At the heart of this site sits a glutamate at the edge of a strand, and the starting antibody sets a pair of arginines against it. The target is an SCP2 sterol-binding domain-containing protein from Myxococcia, and the binder is an antibody Fv with a heavy chain (HC) and a light chain (LC). Both are numbered sequentially along the chains shown.

Target sequence: MMSDLTPQEIFEERIAEGLRKNPDEAKRINAVFQFKISGPDGGDWVVDLTVPEVREEVATDAQCTVTMRDKDFVDMVEGTLAPTQAFMTGKLGVDGDIGLAMKLQAIFNLQG

Starting design: VH: EVKLVESGGGLVKPGGSLKLSCAASGFDISQFRMSWIRQTPEKRLEWVATIRALSGDTYYPDSVKGRFTISKDNARNTLYLQMSSLRSGDTALYYCTRPGKGGHGLAVWGQGTTVTVSS VL: DVLMTQTPLSLPVSLGDQASISCRSSQSLQSSSRLNRFEWYLQKPGQSPKLLIYKVSNRASGVPDRFSGSGSGTDFTLKISRVEAEDLGVYYCFQKIGAQLTFGSGTKLEIK

Folding the sequences together gives this model.
Amino acid sequence: MMSDLTPQEIFEERIAEGLRKNPDEAKRINAVFQFKISGPDGGDWVVDLTVPEVREEVATDAQCTVTMRDKDFVDMVEGTLAPTQAFMTGKLGVDGDIGLAMKLQAIFNLQG
Amino acid sequence: EVKLVESGGGLVKPGGSLKLSCAASGFDISQFRMSWIRQTPEKRLEWVATIRALSGDTYYPDSVKGRFTISKDNARNTLYLQMSSLRSGDTALYYCTRPGKGGHGLAVWGQGTTVTVSS
Amino acid sequence: DVLMTQTPLSLPVSLGDQASISCRSSQSLQSSSRLNRFEWYLQKPGQSPKLLIYKVSNRASGVPDRFSGSGSGTDFTLKISRVEAEDLGVYYCFQKIGAQLTFGSGTKLEIK
């Protein structure tokens, strides 16, 4: 019933394609996000909206760090877990600029 | 200069234990996913363990899961592989590796340290 | 589990020949995230493996342009347009899916 989508596919296919298709929209956010995704399908991804690009990397200059479990991240991106609910229940951790965290949905939807 | 140097290999009897070290220089080990790769006498390359940079989560193939433990000491800039319940099939040259900048490939390898498991 | 089968296992050549090495994956590598983690490595005699090609076709730093990679789906090819003595050694294809790293069986490039 649920998607077999993984964080790697989200970052390296969906988000990366959105950055390629909409570079000016990405650059208007003008920020570097670090994602710390735990779990078997997790990893460390940088979404650098200043270039723009996606890298599997640890950034020294991220303004916003987002922490989630792999399955919760997928649910949030697919819309079955609201970002505000994830934050309030502790499934979404945010360090750094919270105003940037409010733009997460825009990042996920850059592909159109 | 980015460099990895493995040490701690040697001759061990089956069922024995050994701890390998990998000293990193020229970069901060806390910022990279790190892996151990081994090369068998038949020249096969086999993944052995990975430790994730930020979460510290560890991953192993079934062949070593429960017997090997990857760990790191960020203050000493050193990666470790604790091996236990060693078998003859664990005889190999053990490399530590780091990805390239941007997460591309296994761009940095040490020279390896040899583990021989023999009666 | 992904199996990576290389052919041939041994490839005898004369210097100056073109060489072609094949790698077949047991799983289709159609998605960009999986293709972004398909790589080729060369191990010269007495040395550690070195990254040659990443993302199917991108040459690593310092790799001569006589090396080219291609492929999609299950079938991947490394070509050397004109073999030189420094190219001799064992070539490995490689795939990372999630946390699992898998190397091919190896192809030894050697003089006839």
């Amino acid at each position: 019933m649920m998607s077999d989508l993984t964080p790697q596919e989200i970052f390296e296919e969906r988000i990366a394609e959105g950055l390629r298709k909409n570079p000016d929209e990405a650059k208007r956010i003008n920020a570097v996000f670090q994602f710390k995704i735990s779990g078997p399908d997790g990893g460390d991804w940088v979404v650098d909206l200043t270039v723009p690009e996606v890298r599997e990397e640890v950034a020294t200059d991220a303004q916003c760090t987002v922490t989630m479990r792999d399955k919760d991240f997928v649910d949030m991106v697919e819309g079955t877990l609201a970002p505000t609910q994830a934050f309030m229940t502790g499934k979404l951790g945010v360090d750094g600029d919270i105003g940037l965290a409010m733009k997460l949905q825009a990042i996920f939807n850059l592909q159109g | 200069e980015v460099k990895l140097v493995e040490s701690g290999g040697g001759l061990v009897k089956p069922g024995g234990s050994l701890k390998l070290s990998c000293a990193a220089s020229g970069f901060d080990i806390s910022q990279f996913r790190m892996s151990w790769i081994r090369q068998t006498p038949e020249k096969r390359l086999e993944w052995v363990a990975t430790i994730r940079a930020l979460s510290g989560d560890t991953y192993y193939p079934d062949s070593v899961k429960g017997r090997f433990t990857i760990s790191k000491d960020n203050a000493r800039n050193t990666l470790y592989l604790q091996m236990s319940s060693l078998r003859s099939g664990d005889t190999a040259l053990y490399y530590c590796t780091r990805p390239g900048k941007g997460g591309h490939g296994l761009a940095v390898w040490g020279q390896g340290t040899t583990v021989t498991v023999s009666s | 589990d992904v199996l990576m089968t290389q052919t041939p296992l041994s490839l005898p050549v004369s210097l100056g020949d073109q060489a072609s090495i094949s790698c077949r994956s047991s799983q289709s590598l159609q998605s960009s995230s999986r293709l972004n983690r398909f790589e080729w490595y060369l191990q010269k005699p007495g040395q550690s493996p070195k990254l040659l090609i990443y993302k199917v076709s991108n040459r690593a730093s310092g790799v001569p342009d006589r090396f080219s990679g291609s492929g999609s789906g299950t079938d991947f090819t490394l070509k050397i347009s004109r073999v030189e003595a420094e190219d001799l050694g064992v070539y490995y294809c490689f795939q990372k899916i999630g946390a699992q790293l898998t190397f091919g069986s190896g192809t030894k490039l050697e003089i006839k």

That glutamate is Glu56. Residues marked HC or LC belong to the binder; all others belong to the target. In the starting model, HC Arg33 and LC Arg37 both form salt bridges with Glu56, and LC Arg37 also reaches Glu12. Around this center, the light chain's first loop lies along a helix carrying Gln8, Glu9, Glu12 and Glu13. The heavy chain's second loop covers the strands and turn from Gln34 to Asp44, with HC Leu54 packed among Gln34, Lys36, Asp44 and Val58. The structures and the binding changes alike are computed: a model predicts each complex and judges its interface, and nothing here is measured. Each trial is compared with the incumbent, the best design so far.

Trial 1 is the substitution LC lysine 96 to arginine, in the light chain's third loop. Computed binding goes up, and the arginine is carried forward. LC Lys96 has no steady contact with the target, whereas LC Arg96 forms a salt bridge with Glu56. Both side chains are positive, so the likely gain is the ionic contact itself, not the charge alone.

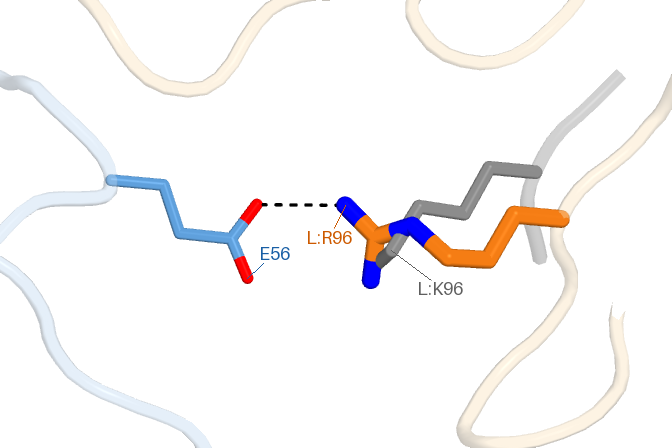
Trial 1, LC lysine 96 to arginine, with the old side chain in gray, the new one in orange and the target's Glu56 in blue. Only one of the repeated predictions is pictured each time, with dashes for its possible hydrogen bonds; some don't hold up in repeat predictions, and the text doesn't count them.

Trial 2 takes HC leucine 54 to serine, in the second heavy-chain loop. The substitution is predicted to weaken binding, so leucine stays. HC Leu54 packs on Gln34, Lys36, Asp44 and Val58, and its backbone hydrogen-bonds to Asp44. HC Ser54 keeps that backbone bond and adds a side-chain bond to Asp44, but packs only on Lys36. The extra polar contact probably doesn't repay the lost nonpolar packing.

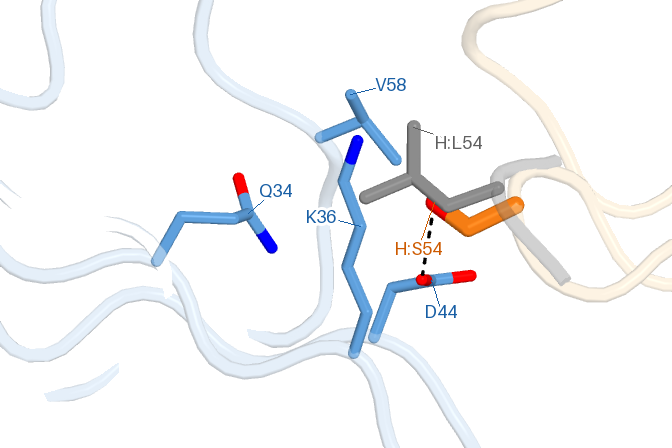
Trial 2, HC leucine 54 to serine, shown with the target's Gln34, Lys36, Asp44 and Val58.

In trial 3, HC aspartate 57 becomes glutamine, and the variant underperforms the incumbent in silico by a wide margin. Aspartate is retained. The side chain of HC Asp57 hydrogen-bonds to the backbone of Gly39; HC Gln57 merely grazes Gly39 and Pro40. Glutamine is polar too, but it is longer and uncharged, and the loss of that one bond is the likeliest cause visible in the model.

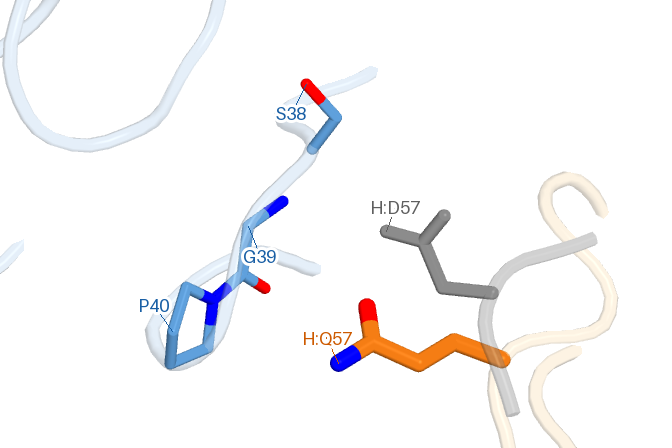
Trial 3, HC aspartate 57 to glutamine, shown with the target's Ser38, Gly39 and Pro40.

Trial 4 turns to the first light-chain loop, with LC serine 31 to threonine. Computed binding holds level, and serine remains. LC Ser31 lightly brushes Glu13, while LC Thr31 brushes Glu9 and Glu13 just as lightly. The two side chains differ by little more than a methyl group, which fits the flat result.

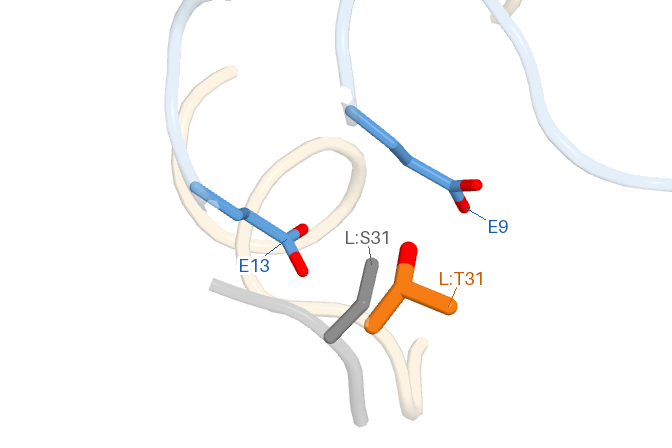
Trial 4, LC serine 31 to threonine, shown with the target's Glu9 and Glu13.

Trial 5 replaces one of the central arginines, LC arginine 37 to tyrosine. Computed binding goes down, and the incumbent keeps its arginine. LC Arg37 forms salt bridges with Glu12 and Glu56. LC Tyr37 still hydrogen-bonds to both and packs on Glu12, but it is neutral. Between two acids, losing the positive charge is a plausible reason for the drop.

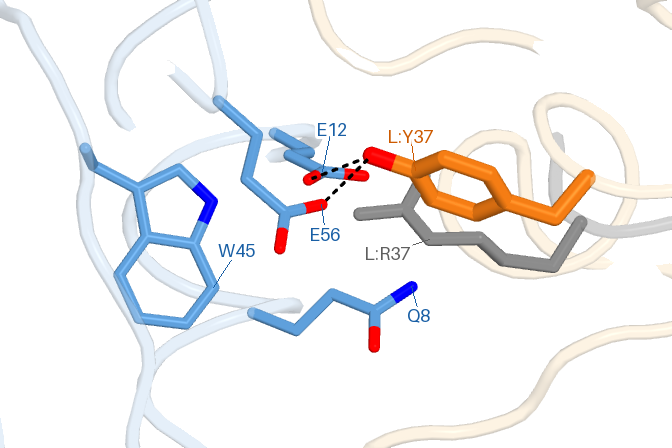
Trial 5, LC arginine 37 to tyrosine, shown with the target's Gln8, Glu12, Trp45 and Glu56.

The substitution in trial 6 is HC alanine 53 to lysine, next to HC Leu54. It is predicted to weaken binding greatly, and alanine stays. HC Ala53 contributes a backbone hydrogen bond to Asp44; the model cannot settle HC Lys53 in any reliable position. Lysine's charge should suit an aspartate, so its much larger size is the more likely problem.

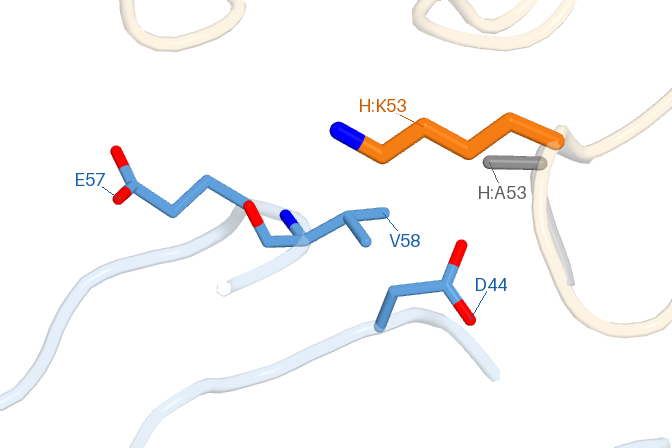
Trial 6, HC alanine 53 to lysine, shown with the target's Asp44, Glu57 and Val58.

For trial 7, LC serine 33 becomes aspartate, facing the acidic helix. The variant underperforms in silico, and the incumbent is unchanged. LC Ser33 bonds through its backbone to Gln8 and Glu13, through its side chain to Glu13, and packs on Gln8 and Glu13. LC Asp33 keeps the backbone bond to Gln8 and packs on Gln8 and Glu9, but its bonds to Glu13 are gone. Its negative charge now lies close to Glu9 and Glu13, and repulsion probably explains the loss.

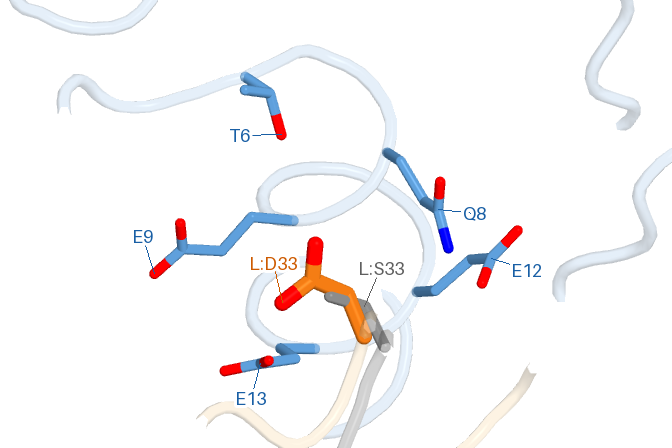
Trial 7, LC serine 33 to aspartate, shown with the target's Thr6, Gln8, Glu9, Glu12 and Glu13.

Trial 8 returns to the second heavy-chain loop with HC leucine 54 to arginine. Computed binding goes down sharply, so leucine holds its place. The packing on Gln34, Lys36, Asp44 and Val58 has no dependable replacement, because the model gives HC Arg54 no trustworthy placement. As with serine here, a polar side chain seems a poor stand-in for a nonpolar one.

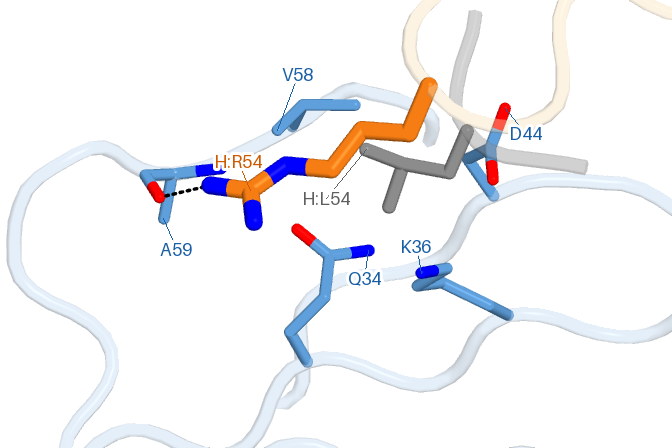
Trial 8, HC leucine 54 to arginine, shown with the target's Gln34, Lys36, Asp44, Val58 and Ala59.

Trial 9 pairs HC glutamine 31 to leucine with HC tyrosine 59 to glutamate. Together they outperform the incumbent in silico, and both are carried forward. HC Gln31 only skims Val58 and Thr60, while HC Leu31 packs on both. HC Tyr59 gives up a side-chain bond to the backbone of Gly39 and its packing on Pro40, and HC Glu59 makes only fleeting contact there. Nearby, HC Arg52 loses its bond to the backbone of Gly42 and its packing on Gly43. Nonpolar contact by leucine 31 is the one visible gain, but the pair was never split, so neither change can claim the credit.

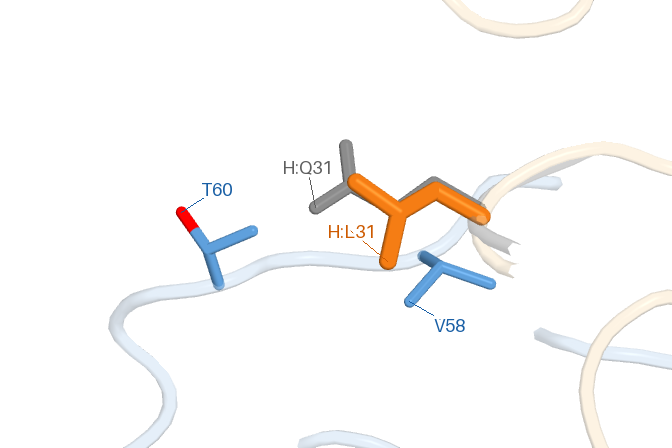
Trial 9, showing HC glutamine 31 to leucine, one of the two substitutions, with the target's Val58 and Thr60.

Trial 10 combines HC leucine 54 to alanine with HC glycine 103 to arginine, the latter in the third heavy-chain loop. The double variant is predicted to bind far more weakly, and neither change is kept. HC Leu54 has its usual packing and backbone bond to lose, whereas HC Gly103 just touches Glu56 and Glu57. Neither new side chain is placed with confidence. Alanine offers less nonpolar surface and arginine is far bulkier than glycine, so either could be at fault; this trial can't separate them.

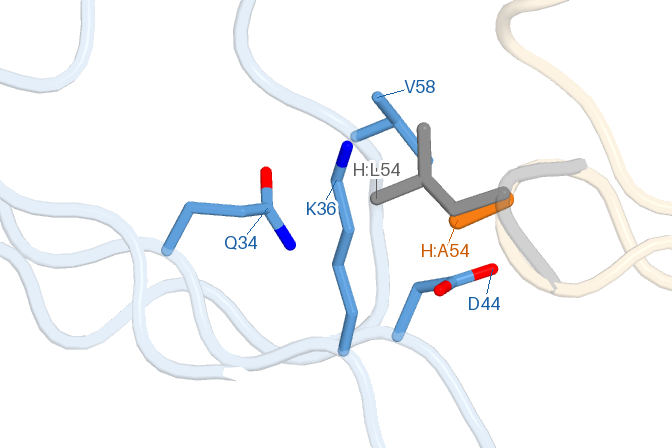
Trial 10, showing HC leucine 54 to alanine, one of the two substitutions, with the target's Gln34, Lys36, Asp44 and Val58.

Trial 11 joins HC arginine 52 to glutamate with LC arginine 37 to tyrosine. Computed binding falls heavily, and both arginines remain. HC Arg52 bonds to the backbone of Gly39 and Pro40 and packs on Gly42; HC Glu52 instead brings a negative charge near Asp44. LC Tyr37 again swaps salt bridges with Glu12 and Glu56 for hydrogen bonds. LC Asn36 gains a bond to Glu12, but HC Ala53 loses its backbone bond to Asp44. Repulsion at position 52 may add to the cost of tyrosine 37, which already weakened computed binding alone, though the shares are unknown.

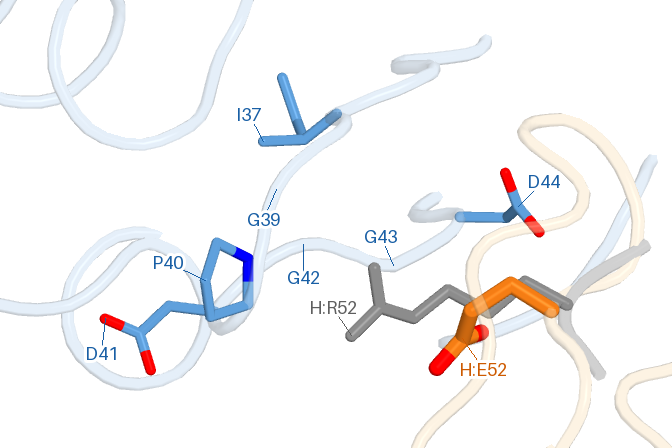
Trial 11, showing HC arginine 52 to glutamate, one of the two substitutions, with the target's Ile37, Gly39, Pro40, Asp41, Gly42, Gly43 and Asp44.

Trial 12 tests the same heavy-chain position alone, HC arginine 52 to glutamine. This one is predicted to strengthen binding, and glutamine joins the incumbent. Yet HC Arg52's bonds to the backbone of Gly39 and Pro40 disappear, along with its packing on Gly42, and HC Gln52 only glances off Gly42, Gly43 and Asp44. The contacts don't explain the gain.

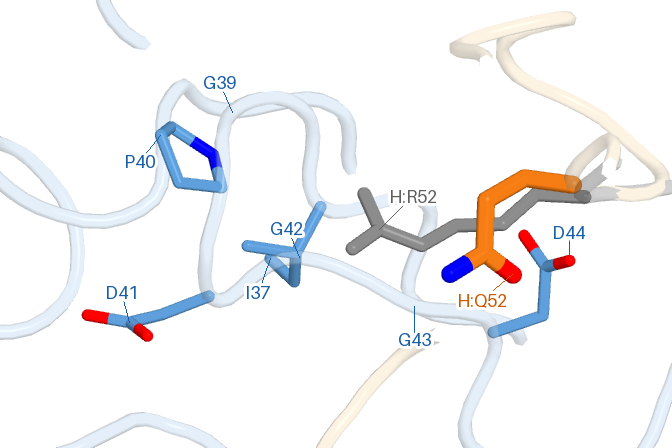
Trial 12, HC arginine 52 to glutamine, shown with the target's Ile37, Gly39, Pro40, Asp41, Gly42, Gly43 and Asp44.

Trial 13 makes two substitutions, HC histidine 104 to tyrosine and LC serine 32 to arginine. Computed binding is essentially unchanged, and neither is adopted. Position 104 has no steady target contact with either residue. LC Ser32 and LC Arg32 both touch Glu13 only in passing, so the arginine's charge finds no firm partner in the model.

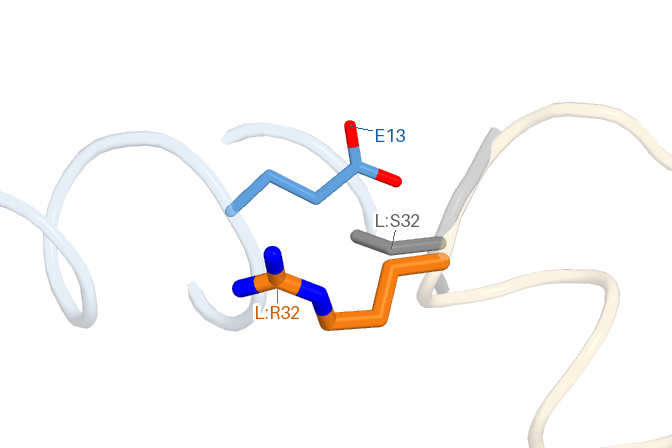
Trial 13, showing LC serine 32 to arginine, one of the two substitutions, with the target's Glu13.

Trial 14 is HC histidine 104 to tyrosine by itself. It matches the incumbent in silico, and histidine stays. Neither side chain holds a steady contact with the target, so a flat result is unsurprising.

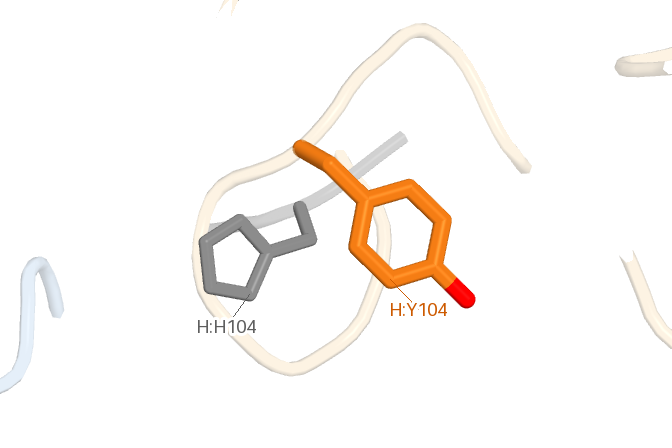
Trial 14, HC histidine 104 to tyrosine, with no target residue close enough to be drawn.

Trial 15 changes HC lysine 101 to arginine, also in the third heavy-chain loop. Computed binding stays about where it was, and lysine is kept. Both side chains are positive, and each makes only slight contact with Glu57.

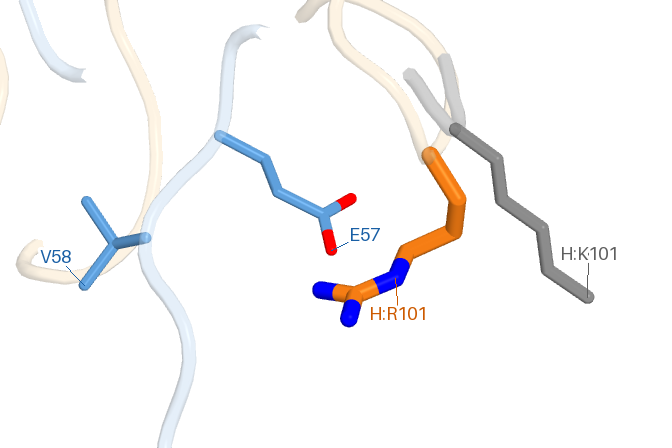
Trial 15, HC lysine 101 to arginine, shown with the target's Glu57 and Val58.

The overall best is therefore the incumbent from trial 12, carrying LC Arg96, HC Leu31, HC Glu59 and HC Gln52. Its computed binding is far stronger than the starting design's, and its interface is predicted with confidence.

Final design: VH: EVKLVESGGGLVKPGGSLKLSCAASGFDISLFRMSWIRQTPEKRLEWVATIQALSGDTEYPDSVKGRFTISKDNARNTLYLQMSSLRSGDTALYYCTRPGKGGHGLAVWGQGTTVTVSS VL: DVLMTQTPLSLPVSLGDQASISCRSSQSLQSSSRLNRFEWYLQKPGQSPKLLIYKVSNRASGVPDRFSGSGSGTDFTLKISRVEAEDLGVYYCFQRIGAQLTFGSGTKLEIK

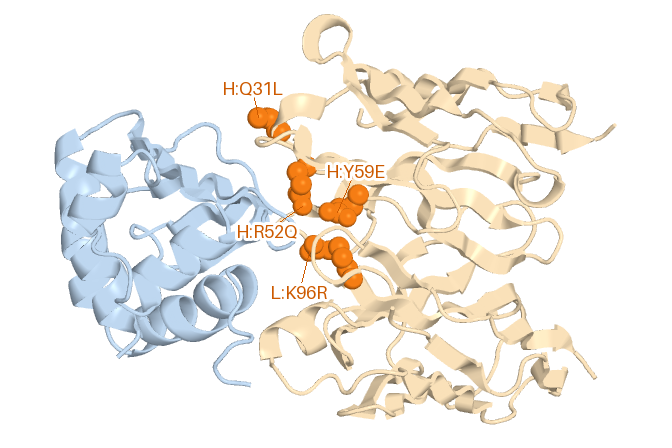
The whole final complex, with the target in pale blue, the binder in pale orange and the side chains that differ from the start as orange spheres.

The predictions favor a binder that meets Glu56 with positive charge. In the final model HC Arg33, LC Arg37 and LC Arg96 all form salt bridges with it; tyrosine at LC 37 does worse, and HC Arg33 was never varied. Charge helps only where it makes contact, as LC Lys96 shows.

HC 54 wants a leucine-like nonpolar side chain: serine and arginine both lose, and alanine fails in a pair that leaves its own share open. HC 57 favors aspartate, bonded to the backbone of Gly39, and HC 53 favors something small. At LC 33, serine suits the acidic helix and aspartate doesn't.

HC Leu31 and HC Glu59 are favored as a pair, and glutamine at HC 52 is favored for reasons the contacts leave open. LC 31, HC 101 and HC 104 tolerated the changes tried, as did LC 32 alongside a change at HC 104. The main things to avoid are negative charge beside Glu9 and Glu13, bulk at HC 53, and polar replacements for HC Leu54. Negative charge near Asp44 also looks risky, though that evidence comes from a double substitution.